# Mutating a nanobody against a Paracoccus DUF2513 protein

The target is a DUF2513 domain-containing protein from Paracoccus, possibly just one domain of it. The binding site spans strands, neighbouring loops and a short stretch of helix, mixing hydrophobic side chains with acidic and polar ones. The binder is a 124-residue nanobody, numbered sequentially. All structures and outcomes here are computed, not measured.

Target sequence: MKLDLDLIRDILLWIEENQSIAHDDIHDIELPGHNDHEVAYHVARLAKAGFVDATLQRVGGTDPGEIFLLYSIHAIEWPGHDLLEHLRDKTAMERAKGLLKAAGVKTLTELFKALQAEGADRLRLYLGGEI

Starting nanobody: QVKLEESGGGSVQTGGSLRLTCAASGRTSGVKVYGWFRQAPGKEREFVSGIFTRDGYTGYADSVKGRFTISRDNAKNTVDLQMNSLKPEDTAIYYCAAITLYFDPDTDSLIYYWGQGTQVTVSS

Modelled complex:
């Protein structure tokens, strides 16, 4: 299944908006245009990369076939909040999608490092330039 | 509480067909996935097929893809497994499972409800 950055953003927004002080874990994100399998896959990618703290369950055990993945999301991690800011608006999302197409960017971790490097270059330009 | 009752098991020859039915009752509104699992003698329980309750997305173990079809009838609250082109390797006790939204904090895992199982025997 291909990485969908719009879905990544919408998952992170869902967690941001629905996480309560009562600390109920999130395990049933419903997003229009995406089935529950797609959502679970992207939650797993976020958790593996350290952007969310989640417990993951494989329904099919050890069988390598088409196996449902269920999840319980406990929190967004600090890198996850930073990732969301790079995806939040249309301009940020277009920049992120452009970087995802670049050579050597194949994972969320690689994309995040590229986004951070681009942000640092812009800050250096601002601090050292006339802008 | 979710209660599951399987039916439709039996004996068939290689190449035959069977249809298993799982009737769900009780507090079924919290069930996220219905699944079929099987256990052959001397082997561990393995996943066969599952269906998501919200959108009907289906998943299959590689060993049954193209031969088995899972379906759900919301009005009857039943989940069926149509098994075609049966092989001796499909011989097992087949269990219906309901996986809920409830997370068990003691085991850090989702809560499963299981049926009693129904025997399927495929002879050569």

Each variant is compared with its parent, the best design so far. Mutations are always in the binder.

## Serine in place of Gly50, leucine in place of Gly59

Both CDR2 glycines graze the target's Phe68, and Gly59 also brushes its Glu66. What does this pair do to affinity?

Prediction: It lowers it. The model finds no reliable pose. Added side chains may crowd a close approach, though either could be responsible. The parent stays.

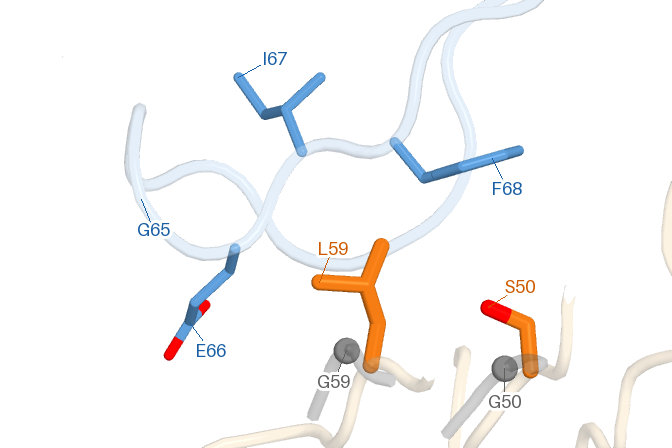
Positions 50 and 59 near target Glu66 and Phe68, with old side chains gray, new ones orange and target residues blue. These views use one predicted model apiece and draw its polar contacts as dashes; a bond that most other predictions lack is treated as absent in the text.

## Leucine in place of Ser109

Ser109, in CDR3, only skims the target's Gln57. Gain, loss, or wash?

Prediction: Gain. Leucine makes the same faint contact, so the contacts do not explain the improvement. This variant becomes the parent.

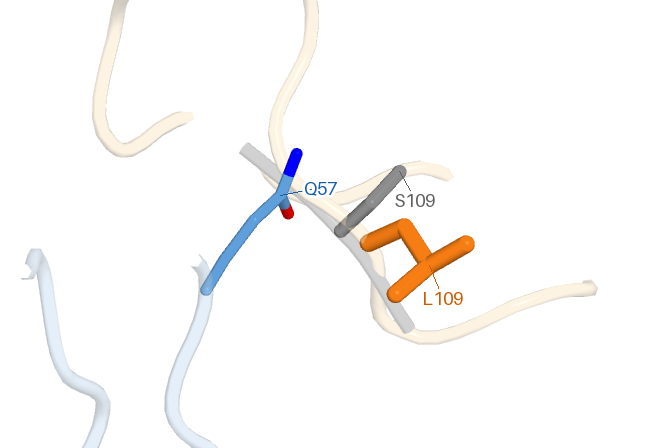
Leucine in place of Ser109, beside target Gln57.

## Lysine in place of Tyr112

Tyr112, in CDR3, lightly touches the target's Arg58 and Val59. Would you expect lysine to destabilise the complex?

Prediction: Yes, severely, leaving no dependable pose. A positive charge probably suits neither target residue, and the ring may help support the loop. The mutation is dropped.

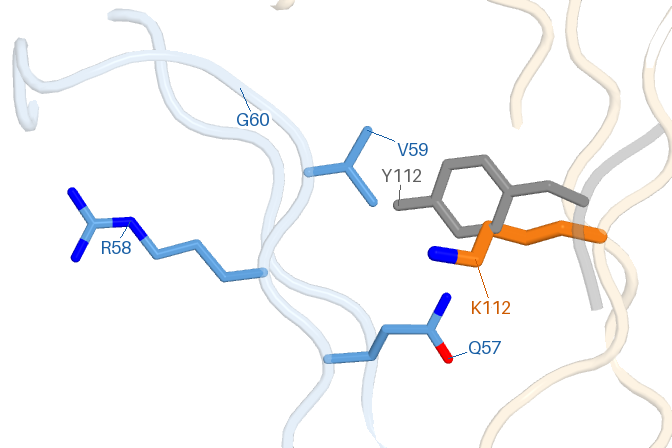
Lysine in place of Tyr112, near target Arg58 and Val59.

## Tryptophan in place of Tyr112

The same tyrosine, at the edge of target Arg58 and Val59, now gives way to a larger ring. What happens to affinity?

Prediction: Nothing meaningful. Tryptophan packs against target Val59, but binder Ile99 loses that contact, so the two may cancel. A salt bridge from binder Lys65 to target Glu66 also forms, without net benefit. The parent stays.

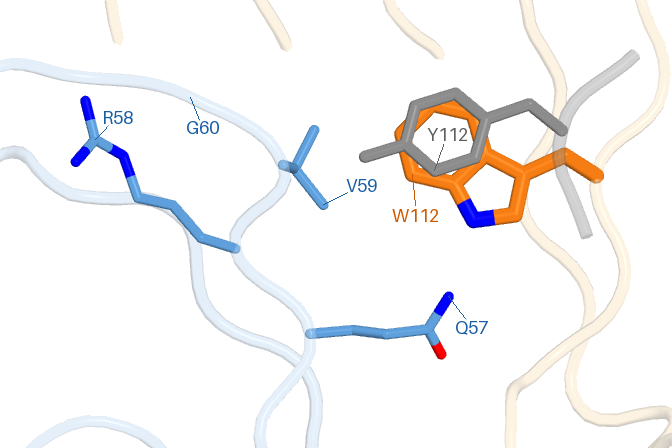
Tryptophan in place of Tyr112, near target Arg58 and Val59.

## Lysine in place of Leu109, phenylalanine in place of Tyr112

Leu109 brushes the target's Gln57, and Tyr112 its Arg58 and Val59. Do these changes make a gain, a loss, or a wash?

Prediction: A large loss, with no trustworthy pose. Phenylalanine is the milder change, making lysine a suspect, but the lost hydroxyl could also matter. Neither is kept.

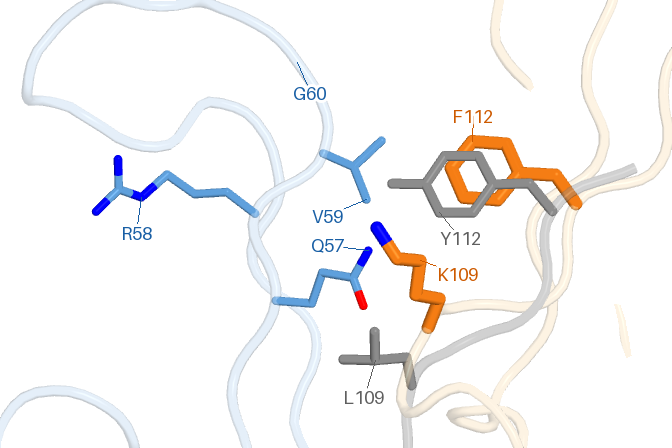
Lysine at 109 and phenylalanine at 112, near target Gln57, Arg58 and Val59.

## Glutamate in place of Arg54

Arg54, in CDR2, packs against the target's Glu30 and Asp36, forms a salt bridge with that aspartate and hydrogen-bonds to the target backbone at His34. Is glutamate likely to destabilise the complex?

Prediction: Yes, greatly. No convincing pose emerges, probably because charge reversal turns attraction to this acidic patch into repulsion. Arginine stays.

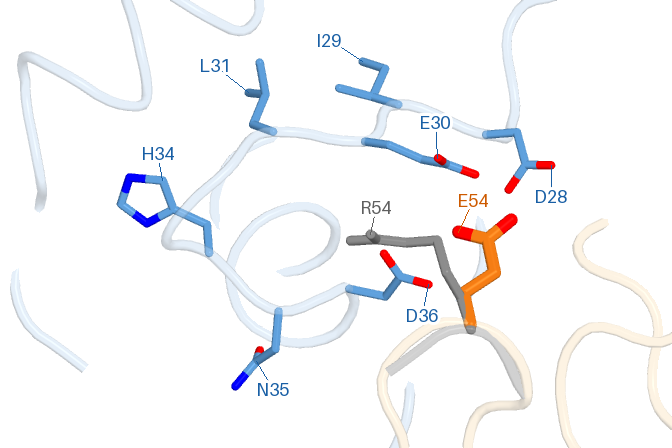
Glutamate in place of Arg54, laid onto the parent's pose near target Glu30, His34 and Asp36.

## Leucine in place of Gly59, aspartate in place of Tyr112

Gly59 grazes the target's Ile67 and Phe68, while Tyr112 borders its Arg58 and Val59. How does affinity respond?

Prediction: It falls sharply, and the pose is uncertain. Both variants carrying Leu59 have lost ground, but this one also removes the ring at 112, so the blame cannot be divided. Both mutations are discarded.

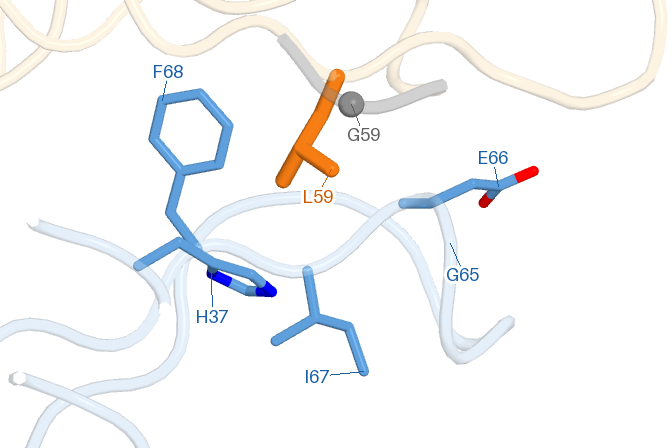
Leucine in place of Gly59, near target Ile67 and Phe68.

## Asparagine in place of Tyr57

Tyr57, in CDR2, rests against the target's Asn35, His37 and Phe68. Quick check: gain, loss, or wash?

Prediction: A heavy loss, without a reliable pose. Asparagine is probably too small and polar to cover the surface that the ring spans. Tyrosine stays.

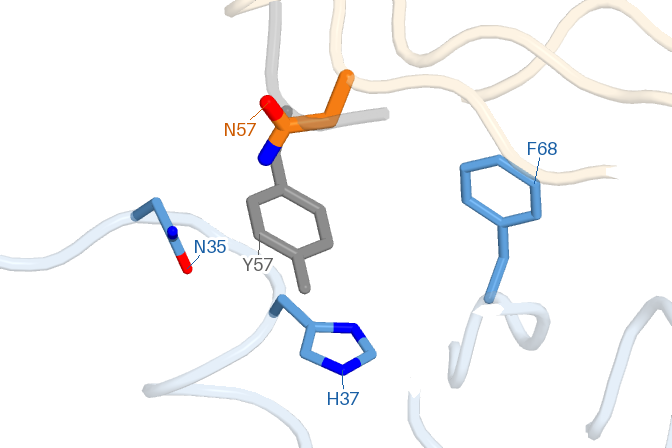
Asparagine in place of Tyr57, near target Asn35, His37 and Phe68.

## Valine in place of Asp108, serine in place of Leu109

In CDR3, Asp108 hydrogen-bonds to the target's Thr55, and Leu109 skims its Gln57. Would you expect this pair to destabilise the complex?

Prediction: No, the complex is likely stabilised. Val108 packs on target Ser72 and makes a backbone hydrogen bond to target Gln57, as binder Leu110 loses one. Binder Lys32 gains hydrogen bonds to target His27, while binder Val33 and Phe103 each shed a contact.

Ser109 still only skims the target. Since leucine was favored there earlier, valine is the likelier contributor, though it is not tested alone. Both mutations enter the parent.

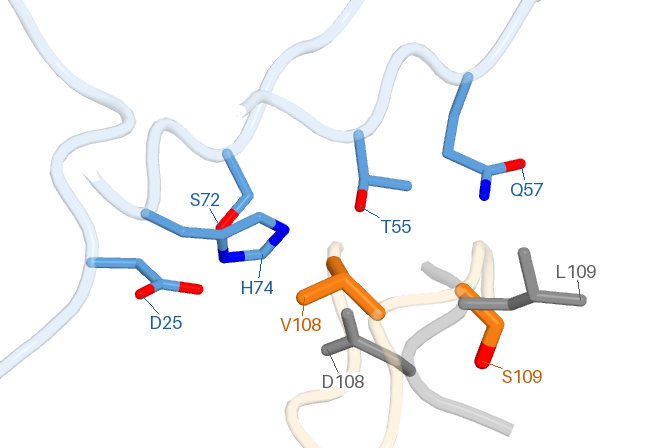
Valine at 108 and serine at 109, near target Thr55, Gln57 and Ser72.

## Leucine in place of Val33, glutamate in place of Thr100

Val33, in CDR1, packs on the target's Phe68, whereas Thr100, in CDR3, has no lasting target contact. What do these mutations do to affinity?

Prediction: They raise it. Leu33 reaches the target's Val59, Phe68 and Leu70, and binder Phe52 gains contact with that leucine too. Glu100 makes no steady contact. Fuller hydrophobic packing is a plausible cause, but an indirect effect of glutamate cannot be excluded. Both are carried forward.

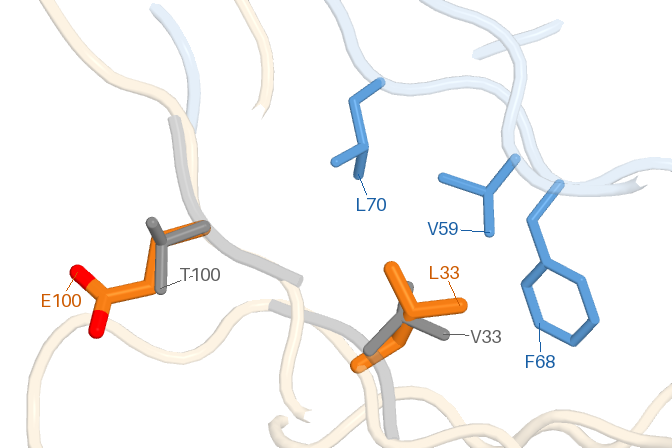
Leucine at 33 and glutamate at 100, with target Val59, Phe68 and Leu70.

## Serine in place of Phe52, aspartate in place of Val108

Phe52, in CDR2, lies against the target's Asp36, His37, Phe68 and Leu70. Val108 packs on target Thr55 and Ser72, and its backbone bonds to target Gln57. Gain, loss, or wash?

Prediction: A large loss. Ser52 offers only a hydrogen bond to target Asp36. Asp108 bonds to target Ser72 but sits near the like charge of target Asp25, and binder Lys32 loses its hydrogen bonds to target His27. Lost packing and repulsion may both contribute. The parent stays.

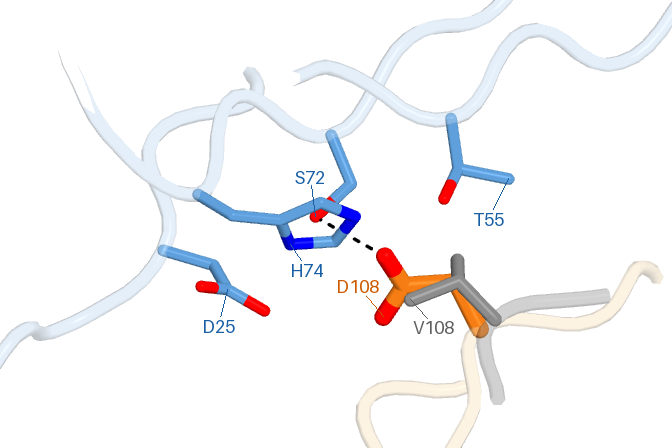
Aspartate in place of Val108, near target Asp25, Thr55 and Ser72.

## Serine in place of Phe52, histidine in place of Tyr57

Phe52 and Tyr57 both cover the target's His37 and Phe68. Phe52 also meets target Asp36 and Leu70, while Tyr57 meets target Asn35 and hydrogen-bonds to target Glu66. Should these replacements destabilise the complex?

Prediction: Yes, the complex is likely destabilised. Ser52 again trades broad packing for a bond to target Asp36, and His57 keeps only target His37 and Phe68. Reduced aromatic coverage is the likely cost, though neither mutation is isolated. Neither is kept.

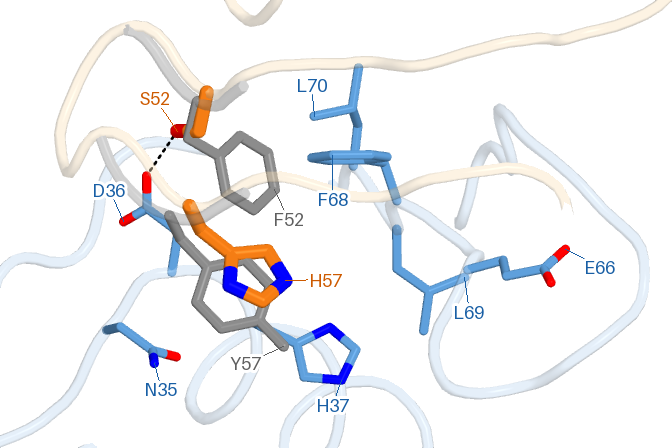
Serine at 52 and histidine at 57, near target Asp36, His37, Glu66 and Phe68.

## Proline in place of Arg54, isoleucine in place of Val108

Arg54 now forms salt bridges with the target's Glu30 and Asp36, and Val108 sits against its Thr55 and Ser72. Where does affinity go?

Prediction: Steeply down, with no credible pose. Proline removes the positive charge and restricts the backbone, making it the stronger suspect, although isoleucine's extra bulk may contribute. Both are dropped.

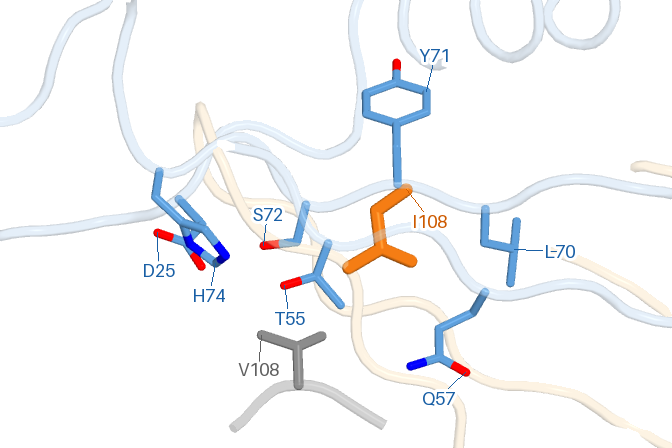
Isoleucine in place of Val108, laid onto the parent's pose near target Thr55, Gln57 and Ser72.

## Serine in place of Gly30, histidine in place of Lys32

In CDR1, Gly30 has no steady target contact. Lys32 hydrogen-bonds to the side chain and backbone of target His27, and packs on it and target Leu70. Is this a gain, a loss, or a wash?

Prediction: A large loss. His32 retains only target Leu70, and Ser30 makes no lasting contact. Binder Arg54 also shifts, losing packing on target Asp36 while bonding to the target backbone at Ile29. The missing lysine bonds probably matter, but serine could alter the loop too. The parent stays.

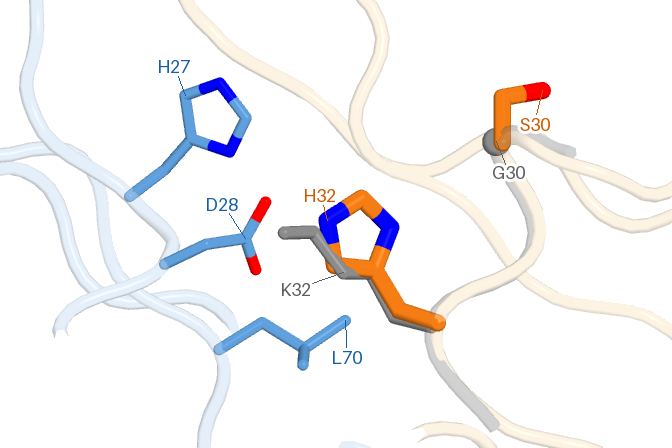
Serine at 30 and histidine at 32, near target His27 and Leu70.

## Aspartate in place of Ile51

Ile51, in CDR2, makes only glancing contact with the target's Phe68. Would you expect aspartate to destabilise the complex?

Prediction: Yes, it likely does. The glancing contact remains, but binder Leu33 loses its packing on target Leu70. This position usually faces a nanobody's core, so a charge may disturb the loops' support. Isoleucine stays.

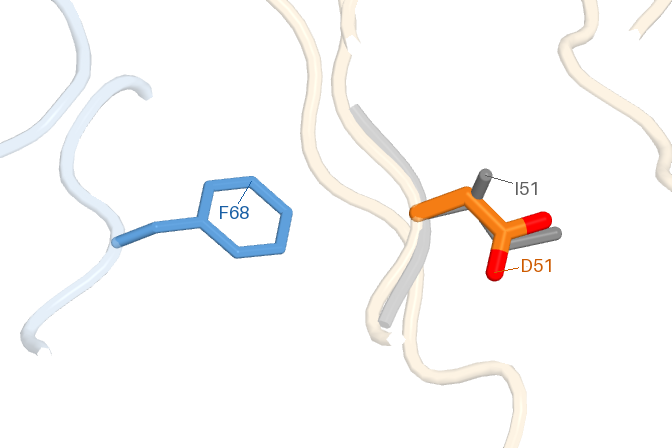
Aspartate in place of Ile51, near target Phe68.

## The resulting design

The best design has leucine in place of Val33, glutamate in place of Thr100 and valine in place of Asp108, with position 109 back at serine. Its interface is modelled confidently, and it is predicted to bind far better than the start.

Final nanobody: QVKLEESGGGSVQTGGSLRLTCAASGRTSGVKLYGWFRQAPGKEREFVSGIFTRDGYTGYADSVKGRFTISRDNAKNTVDLQMNSLKPEDTAIYYCAAIELYFDPDTVSLIYYWGQGTQVTVSS

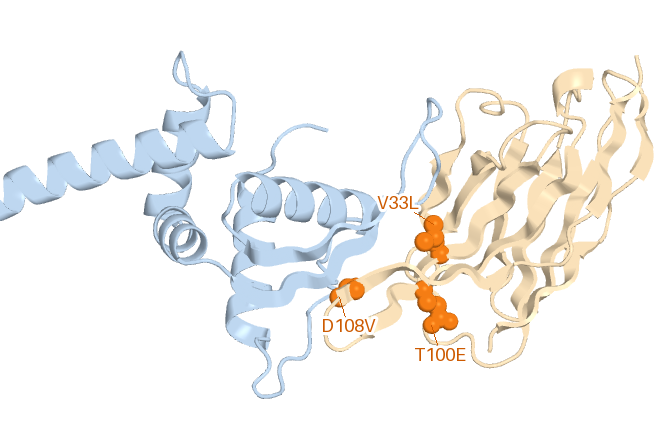
The final complex, with the target pale blue, the binder pale orange and side chains that differ from the start as orange spheres.

## What this target wants

The predictions favor broad hydrophobic coverage of the target's Val59, Phe68 and Leu70, with leucine at binder position 33 and large aromatics at 52 and 57 that also reach target His37. Around this patch, they favor binder Arg54 facing the acidic Glu30 and Asp36, binder Lys32 bonding to target His27, and an uncharged valine at 108 against target Thr55 and Ser72. Several of these preferences rest on paired mutations.

They also favor keeping binder Ile51, tyrosine or tryptophan at 112 and, more tentatively, the glycines at 50 and 59, even though these positions contact the target only modestly. The changes to avoid are small polar replacements for the aromatics, a negative charge facing the acidic patch, and charged side chains at 51 or 112.